Mutating a minibinder against an actinomycete sensor histidine kinase

An exposed leucine near the end of a helix is the landmark of this site on a sensor histidine kinase from Actinomycetes. Charged residues precede it, and a loop with alanines and a proline follows it. The structures and binding effects described here all came from computation and would need experiments to confirm them.

Target sequence: EIRELARGLHPSVLSERGLVKALEALVLSAAVPVDLQTEDGPGPDLPEPIGAAAYYVVAEGLANTHKHAGASRVVIRTSTEGETLVVEVFDDGVGGADQEGSGLRGLADRVEALGGTLALESPVGGGTRLVARVPLA

Starting 72-residue minibinder: SSEEEREFMLEDMVSVVANVLRMIENGISKETIWQWLENSADIFEEYFEEIPEAEGLIEAFFEFIEELIERQ

Modelled complex:
Amino acid sequence: EIRELARGLHPSVLSERGLVKALEALVLSAAVPVDLQTEDGPGPDLPEPIGAAAYYVVAEGLANTHKHAGASRVVIRTSTEGETLVVEVFDDGVGGADQEGSGLRGLADRVEALGGTLALESPVGGGTRLVARVPLA
Amino acid sequence: SSEEEREFMLEDMVSVVANVLRMIENGISKETIWQWLENSADIFEEYFEEIPEAEGLIEAFFEFIEELIERQ
Repeated sequence: EIRELARGLHPSVLSERGLVKALEALVLSAAVPVDLQTEDGPGPDLPEPIGAAAYYVVAEGLANTHKHAGASRVVIRTSTEGETLVVEVFDDGVGGADQEGSGLRGLADRVEALGGTLALESPVGGGTRLVARVPLA
Repeated sequence: SSEEEREFMLEDMVSVVANVLRMIENGISKETIWQWLENSADIFEEYFEEIPEAEGLIEAFFEFIEELIERQ
């Protein structure tokens, strides 16, 4: 239990190999097919707090997919729009989630502390989309 | 280092086996498990590039995983 907790909270992969490799590790443990799109994402110089926030947005998005969504597929995308990192997790599940019911308060606080925003869009029957926008400057 | 990359590759292989077995145990359809495997295989293309001598092992590993899925 303690070993699992120590390994699961902030994996050494993130600090040792960077965000893309840490996200790949999450993909290899997902219970649904994941399309990971990091080609347009930030380079290796990403500040550690921003990388950690991106990692946790993806981890939480995947956890919510497993818990609530009935999804057959997830898309995870990292991109840079100007000076903003954008992290998206979209599933094709049943939708209808809301932000309070999805346990996202702590994650939103972390993202907002970096000057960013966290938003959830989950129309009934339209899947669930979790989006974080974090300024890089 | 090359040894460090081999360790990462082996860890990823263990993760694939563990996750496929978990999906089978949980009744996930063969089609979904296969799709998951196809989407995950790009991760191993980097290992092909970093450890060229591992090509045969990687190929045999994915053949083994395919058999595991097909026999459920």

The binder met the site with its first two helices. Each step mutated the template, meaning the best design so far, and was compared with it.

Step 1 changed the binder's phenylalanine 8 to glutamine, arginine 22 to methionine and glutamate 46 to arginine. Phe8 had rested against target Arg17, Arg22 had hydrogen-bonded to the target's Ser29 backbone, and Glu46 had formed a salt bridge with target Lys21. Predicted affinity decreased sharply, and no reliable binding mode emerged. Disturbing three contacts at once may have been too much.

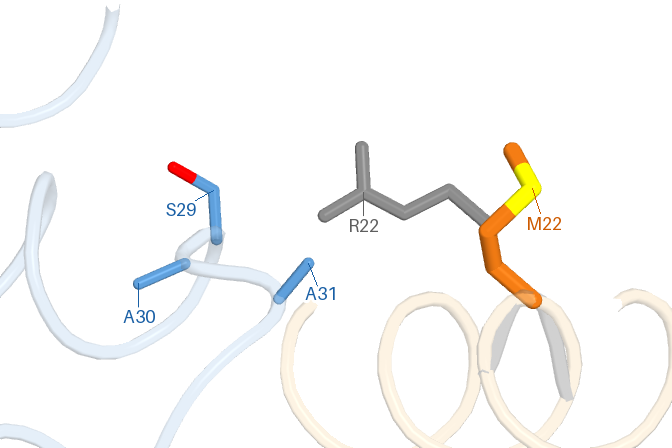
Arginine 22 to methionine, overlaid on the template's pose near target Ser29, Ala30 and Ala31, with the old side chain gray, the new one orange and target residues blue. Here and below, any dashes link polar atoms that lie close in one sampled model; the text follows the consensus of the predictions, so the two can differ.

In step 2, the binder's methionine 23 went to asparagine and isoleucine 43 to valine. Met23, on helix 1, had touched target Ala31, and Ile43, on helix 2, had covered target Glu24 and Leu28. There was a large decrease in predicted affinity, with no dependable pose. Both replacements offer less nonpolar surface, which probably loosened the packing.

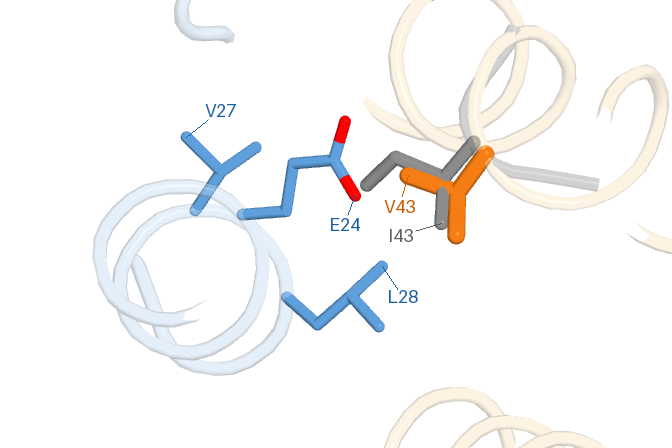
Isoleucine 43 to valine, overlaid near target Glu24, Val27 and Leu28.

Step 3 mutated the binder's aspartate 12 to isoleucine and asparagine 39 to methionine, residues that had leaned on target Leu28 and Val34 respectively. Predicted affinity decreased steeply, and the binder's placement became uncertain. Removing an acid near the target's basic residues might have contributed, but the two effects could not be separated.

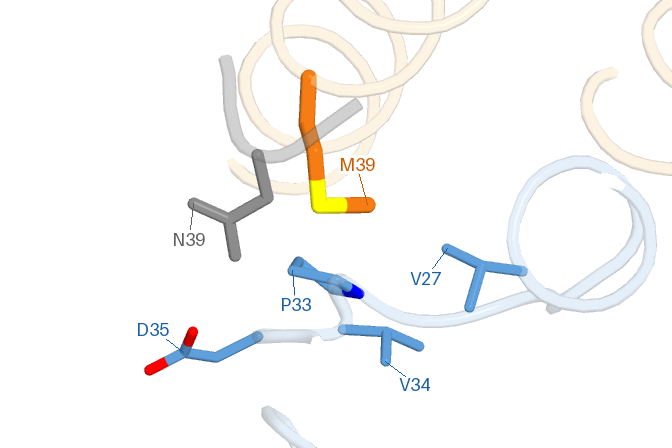
Asparagine 39 to methionine beside target Pro33, Val34 and Asp35.

Step 4 took the binder's phenylalanine 8 to glutamate and phenylalanine 64 to glutamate. Phe8 had lain against target Arg17, while Phe64, on helix 3, had no lasting target contact. Predicted affinity increased, and this variant became the template. Glu8 still packed against Arg17 and now formed salt bridges with it and target Lys21. Binder Asp12 also gained a salt bridge to Lys21, and binder Tyr47 a hydrogen bond to it. An acid facing two basic side chains is a plausible explanation, although Glu64, still off the interface, may have acted indirectly.

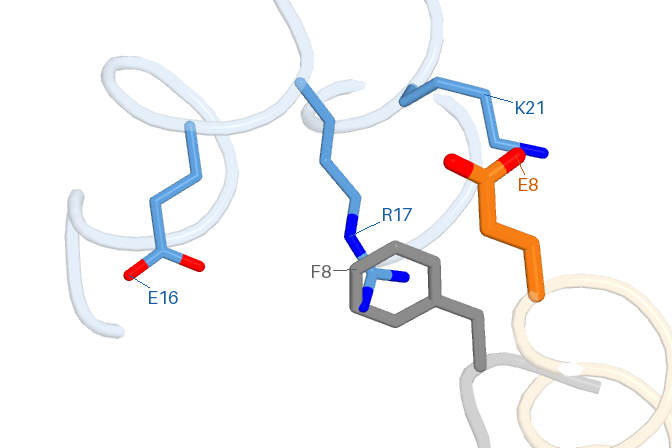
Phenylalanine 8 to glutamate beside target Glu16, Arg17 and Lys21.

Step 5 altered neighbors on binder helix 2, asparagine 39 to leucine and serine 40 to lysine. Asn39 had packed against target Val34 and hydrogen-bonded to its backbone, while Ser40 had only grazed target Val27 and Leu28. Predicted affinity decreased greatly, leaving no trustworthy pose. Leucine cannot make that side-chain hydrogen bond, and a long, charged lysine may fit poorly beside two nonpolar residues.

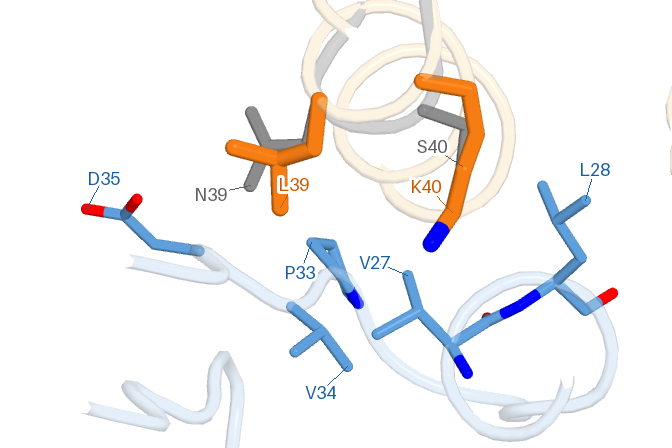
Asparagine 39 to leucine and serine 40 to lysine, overlaid near target Val27, Leu28, Pro33 and Val34.

Step 6, on binder helix 1, changed glutamate 11 to phenylalanine and serine 15 to threonine. Glu11 had paired with target Arg17, and Ser15 had sat against target Leu28. A large decrease in predicted affinity followed, without a settled binding mode. Phenylalanine gives up the salt bridge, and threonine's extra methyl may have crowded the leucine.

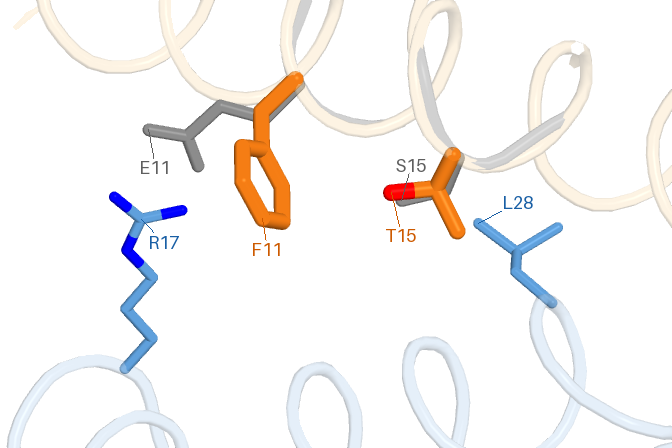
Glutamate 11 to phenylalanine and serine 15 to threonine, overlaid near target Arg17 and Leu28.

Step 7 combined the binder's isoleucine 24 to leucine, serine 40 to lysine and glutamate 46 to lysine. Ile24 had made no consistent target contact, Ser40 had brushed target Val27 and Leu28, and Glu46 had sat near the like-charged target Glu24. Predicted affinity decreased heavily, and the complex could not be placed reliably. Lys40, shared with step 5, was a suspect.

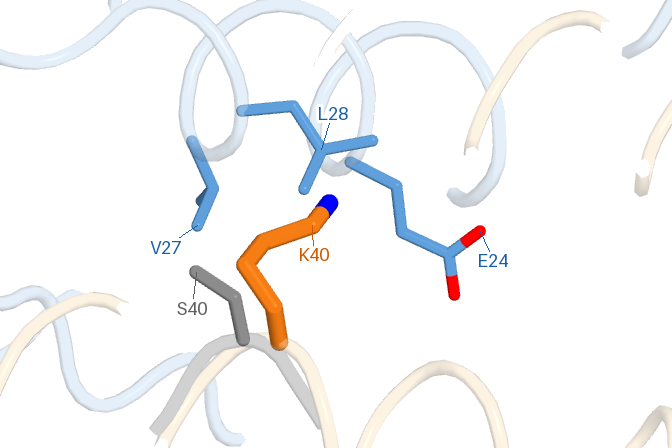
Serine 40 to lysine, overlaid near target Glu24, Val27 and Leu28.

In step 8, the binder's serine 15 went to threonine, arginine 22 to glutamine and glutamine 35 to glutamate. The old residues had contacted target Leu28, the Ser29 backbone and Pro33, in that order. The decrease in predicted affinity was large, and no clear pose remained. Crowding by Thr15 or a new charge against the nonpolar proline could have been responsible.

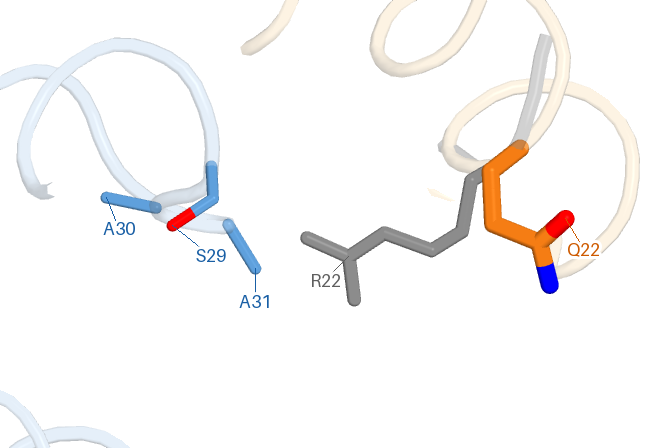
Arginine 22 to glutamine, overlaid near target Ser29, Ala30 and Ala31.

Step 9 changed the binder's methionine 23 to arginine and tyrosine 47 to aspartate. Met23 had rested on target Ala31, and Tyr47 had hydrogen-bonded to target Lys21. Predicted affinity decreased sharply, with the binder's position unresolved. Arginine is an awkward partner for alanine, and aspartate, despite its suitable charge, may be too short to stand in for tyrosine.

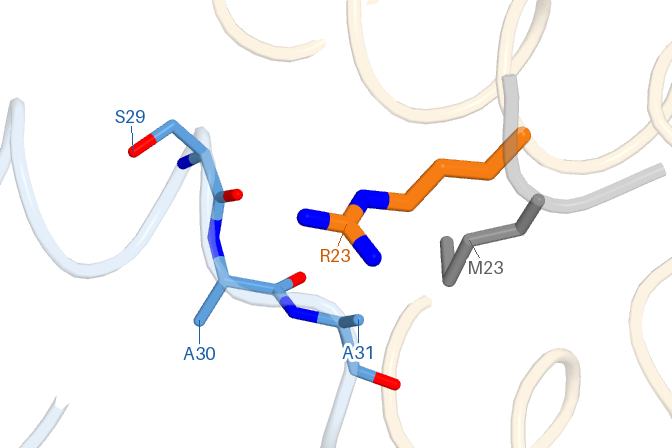
Methionine 23 to arginine, overlaid near target Ser29, Ala30 and Ala31.

Step 10 mutated the binder's glutamate 8 to lysine, aspartate 12 to glutamate and asparagine 19 to lysine. Glu8 had bridged target Arg17 and Lys21, Asp12 had paired with Lys21 and touched target Leu28, and Asn19 had hydrogen-bonded to the target backbone at Leu28 and Ala30. Predicted affinity decreased by a wide margin, and no convincing pose appeared. Lys8 would probably repel the basic patch, and Lys19 seems a poor substitute for a compact amide at the end of the target helix.

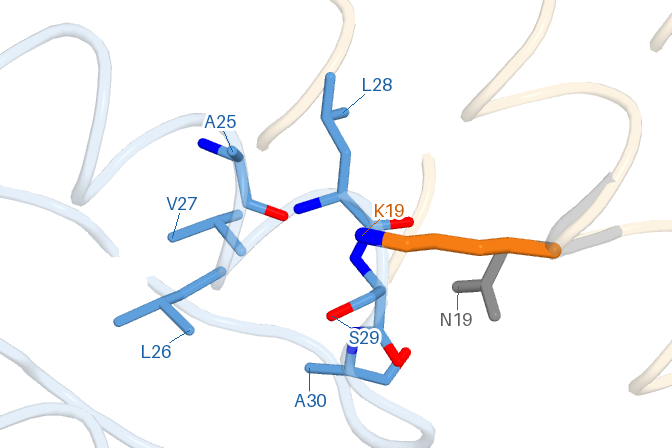
Asparagine 19 to lysine, overlaid near target Leu28, Ser29 and Ala30.

Step 11 took the binder's serine 15 to glutamine, asparagine 39 to aspartate and serine 40 to alanine. Ser15 had met target Leu28, Asn39 had bonded to the target's Val34 backbone, and Ser40 had skimmed target Val27 and Leu28. Predicted affinity decreased steeply, with no firm placement. Glutamine may be too bulky at 15, and Asp39 would put a negative charge near target Asp35.

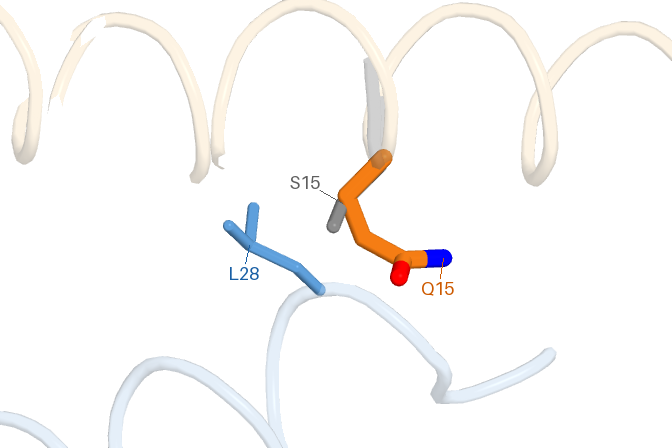
Serine 15 to glutamine, overlaid near target Leu28.

Step 12 changed the binder's arginine 22 to glutamine, isoleucine 28 to histidine and asparagine 39 to leucine. Arg22 and Asn39 had hydrogen-bonded to the target backbone at Ser29 and Val34, while Ile28, in a loop, had no regular target contact. Predicted affinity increased, and all three mutations entered the template. Binder His28 reached target Ala31, and Leu39 spread across target Pro33, Val34 and Asp35. Gln22 made no lasting contact, and binder Asn19 lost its bond to the target's Leu28 backbone. Broader packing apparently outweighed the lost hydrogen bonds, though no single mutation could be credited. Since Leu39 and Gln22 were tolerated here, their companions became the likelier culprits in steps 5 and 8.

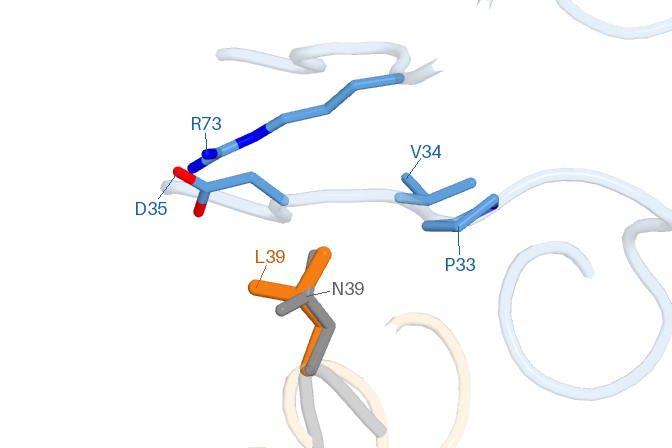
Asparagine 39 to leucine beside target Pro33, Val34, Asp35 and Arg73.

In step 13, the binder's glutamate 46 went to lysine and isoleucine 65 to methionine. Glu46 had paired with target Lys21 while sitting close to target Glu24, and Ile65, on helix 3, had stayed off the interface. An increase in predicted affinity made this the new template. Lys46 reversed the arrangement, bridging to Glu24 while lying near Lys21, and binder Glu11 regained its salt bridge with target Arg17. Met65 made no steady contact. With binder Asp12 and Tyr47 already engaging Lys21, a partner for Glu24 may have been more useful. Lys46 alone therefore seemed an unlikely cause of the decrease in step 7.

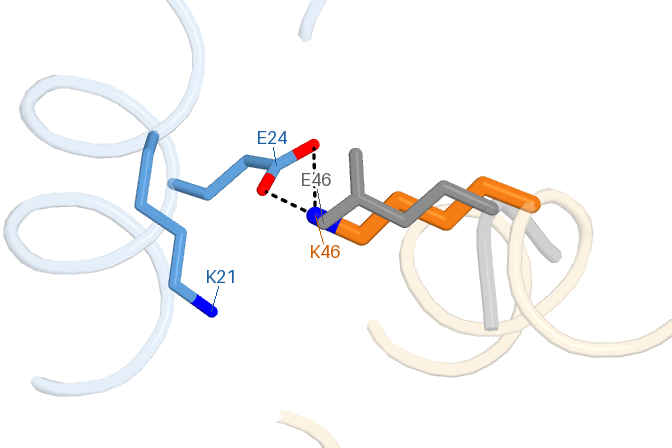
Glutamate 46 to lysine beside target Lys21 and Glu24.

Step 14 paired the binder's valine 20 to threonine with serine 40 to lysine. Val20 had no persistent target contact, and Ser40 had lightly touched target Leu28. Predicted affinity decreased greatly, and the pose became unreliable. Lysine may again have lacked room, though a polar Thr20 could also have unsettled the binder's own packing.

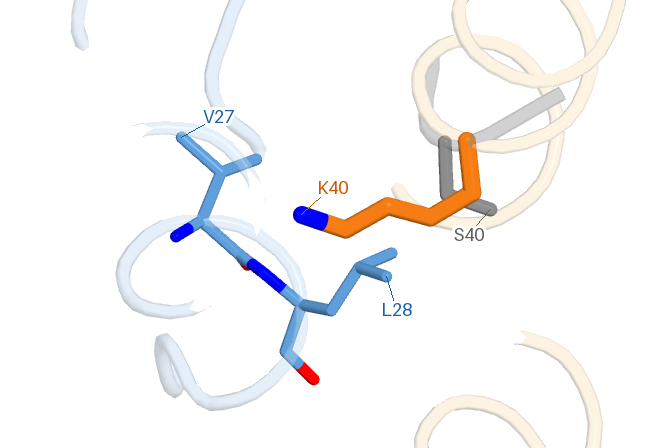
Serine 40 to lysine, overlaid near target Val27 and Leu28.

Step 15 mutated the binder's glutamine 35 to glutamate, serine 40 to lysine and glutamine 72 to asparagine. Gln35 had lain on target Pro33, Ser40 had grazed target Leu28, and terminal Gln72 had no regular target contact. There was a large decrease in predicted affinity and no credible pose. Two new charges facing largely nonpolar surface were the probable cause.

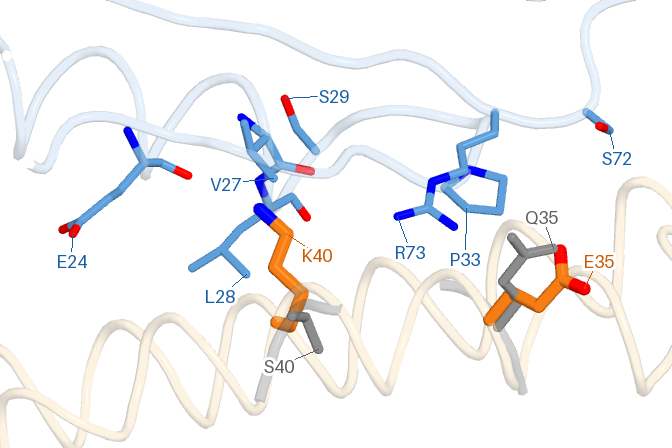
Glutamine 35 to glutamate and serine 40 to lysine, overlaid near target Val27, Leu28 and Pro33.

Step 16 changed the binder's serine 40 to lysine and tyrosine 47 to asparagine, residues that had brushed target Leu28 and hydrogen-bonded to target Lys21. Predicted affinity decreased sharply, and the binder adopted a different pose. Lys40 formed a salt bridge with target Asp92 and hydrogen bonds to target Ser72 and the Gly70 backbone, while Asn47 bonded to target Arg73. These new polar contacts apparently could not make up for the original fit.

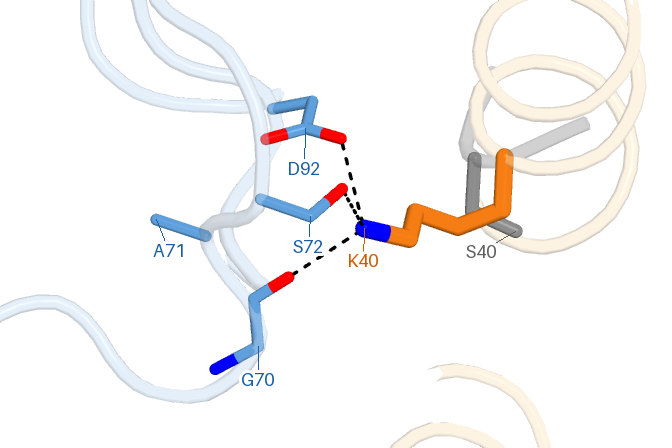
Serine 40 to lysine near target Gly70, Ser72 and Asp92, with the old binder overlaid on the new pose.

Step 17 took the binder's glutamate 8 to lysine, histidine 28 to phenylalanine and isoleucine 43 to glutamate. Glu8 by then only skimmed target Arg17 and Lys21, His28 touched target Ala31, and Ile43 covered target Glu24, Val27 and Leu28. Predicted affinity decreased heavily, with no dependable binding mode. Glu43 would replace nonpolar packing with an acid beside Glu24, and Lys8 would face positive charges, so either could explain the result.

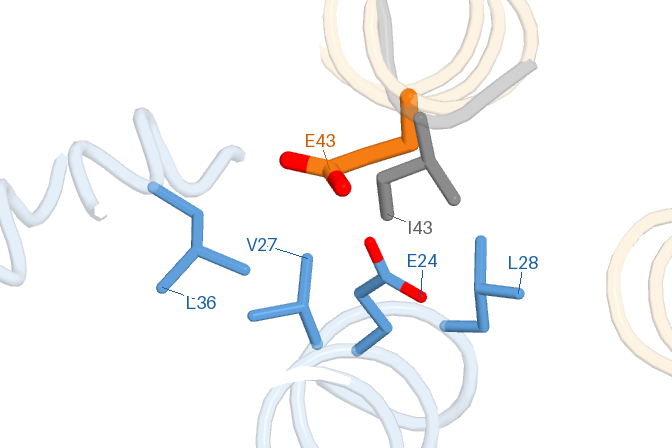
Isoleucine 43 to glutamate, overlaid near target Glu24, Val27 and Leu28.

The best design was the template from step 13, carrying the mutations of steps 4, 12 and 13. Its predicted affinity showed a large increase over the start, and its interface was modelled with confidence.

Final sequence: SSEEEREEMLEDMVSVVANVLQMIENGHSKETIWQWLELSADIFEKYFEEIPEAEGLIEAFFEEMEELIERQ

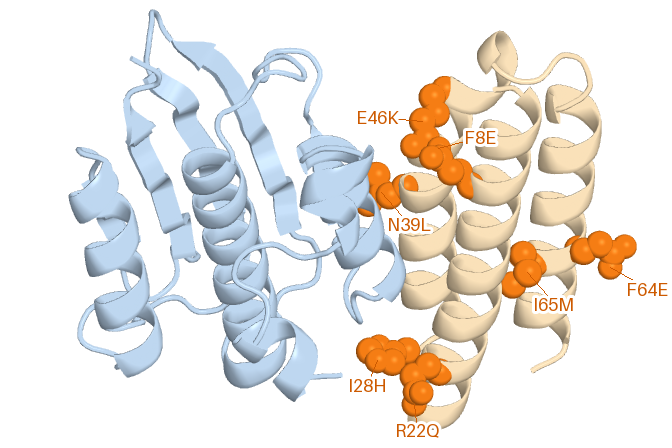
The final complex, with the target pale blue, the binder pale orange and side chains that differ from the start as orange spheres.

For this target, the predictions favor a close fit around its Leu28, with small binder residues at 15 and 40 and a full-sized hydrophobic one such as Ile43. Binder Trp36, never mutated, spanned target Leu28 and Pro33 and, like binder Asn19, hydrogen-bonded to the target's Ala30 backbone. Along the target's loop and strand, the favored side chains were uncharged: binder His28 on Ala31, Thr32 and Gln35 on Pro33, and Leu39 across Pro33 to Asp35. The charged part of the site was best matched by binder Glu11 facing Arg17, Asp12 and Tyr47 facing Lys21, and Lys46 facing Glu24, with Glu8 nearby.

The predictions argue against lysine at binder position 40 or 8, anything larger than serine at 15, a new charge at 35, and shrinking or acidifying 43. They also favor keeping Met23 and Tyr47. Every mutation came with others, so these preferences remain inferences, with the warning about Lys40 resting on the most variants.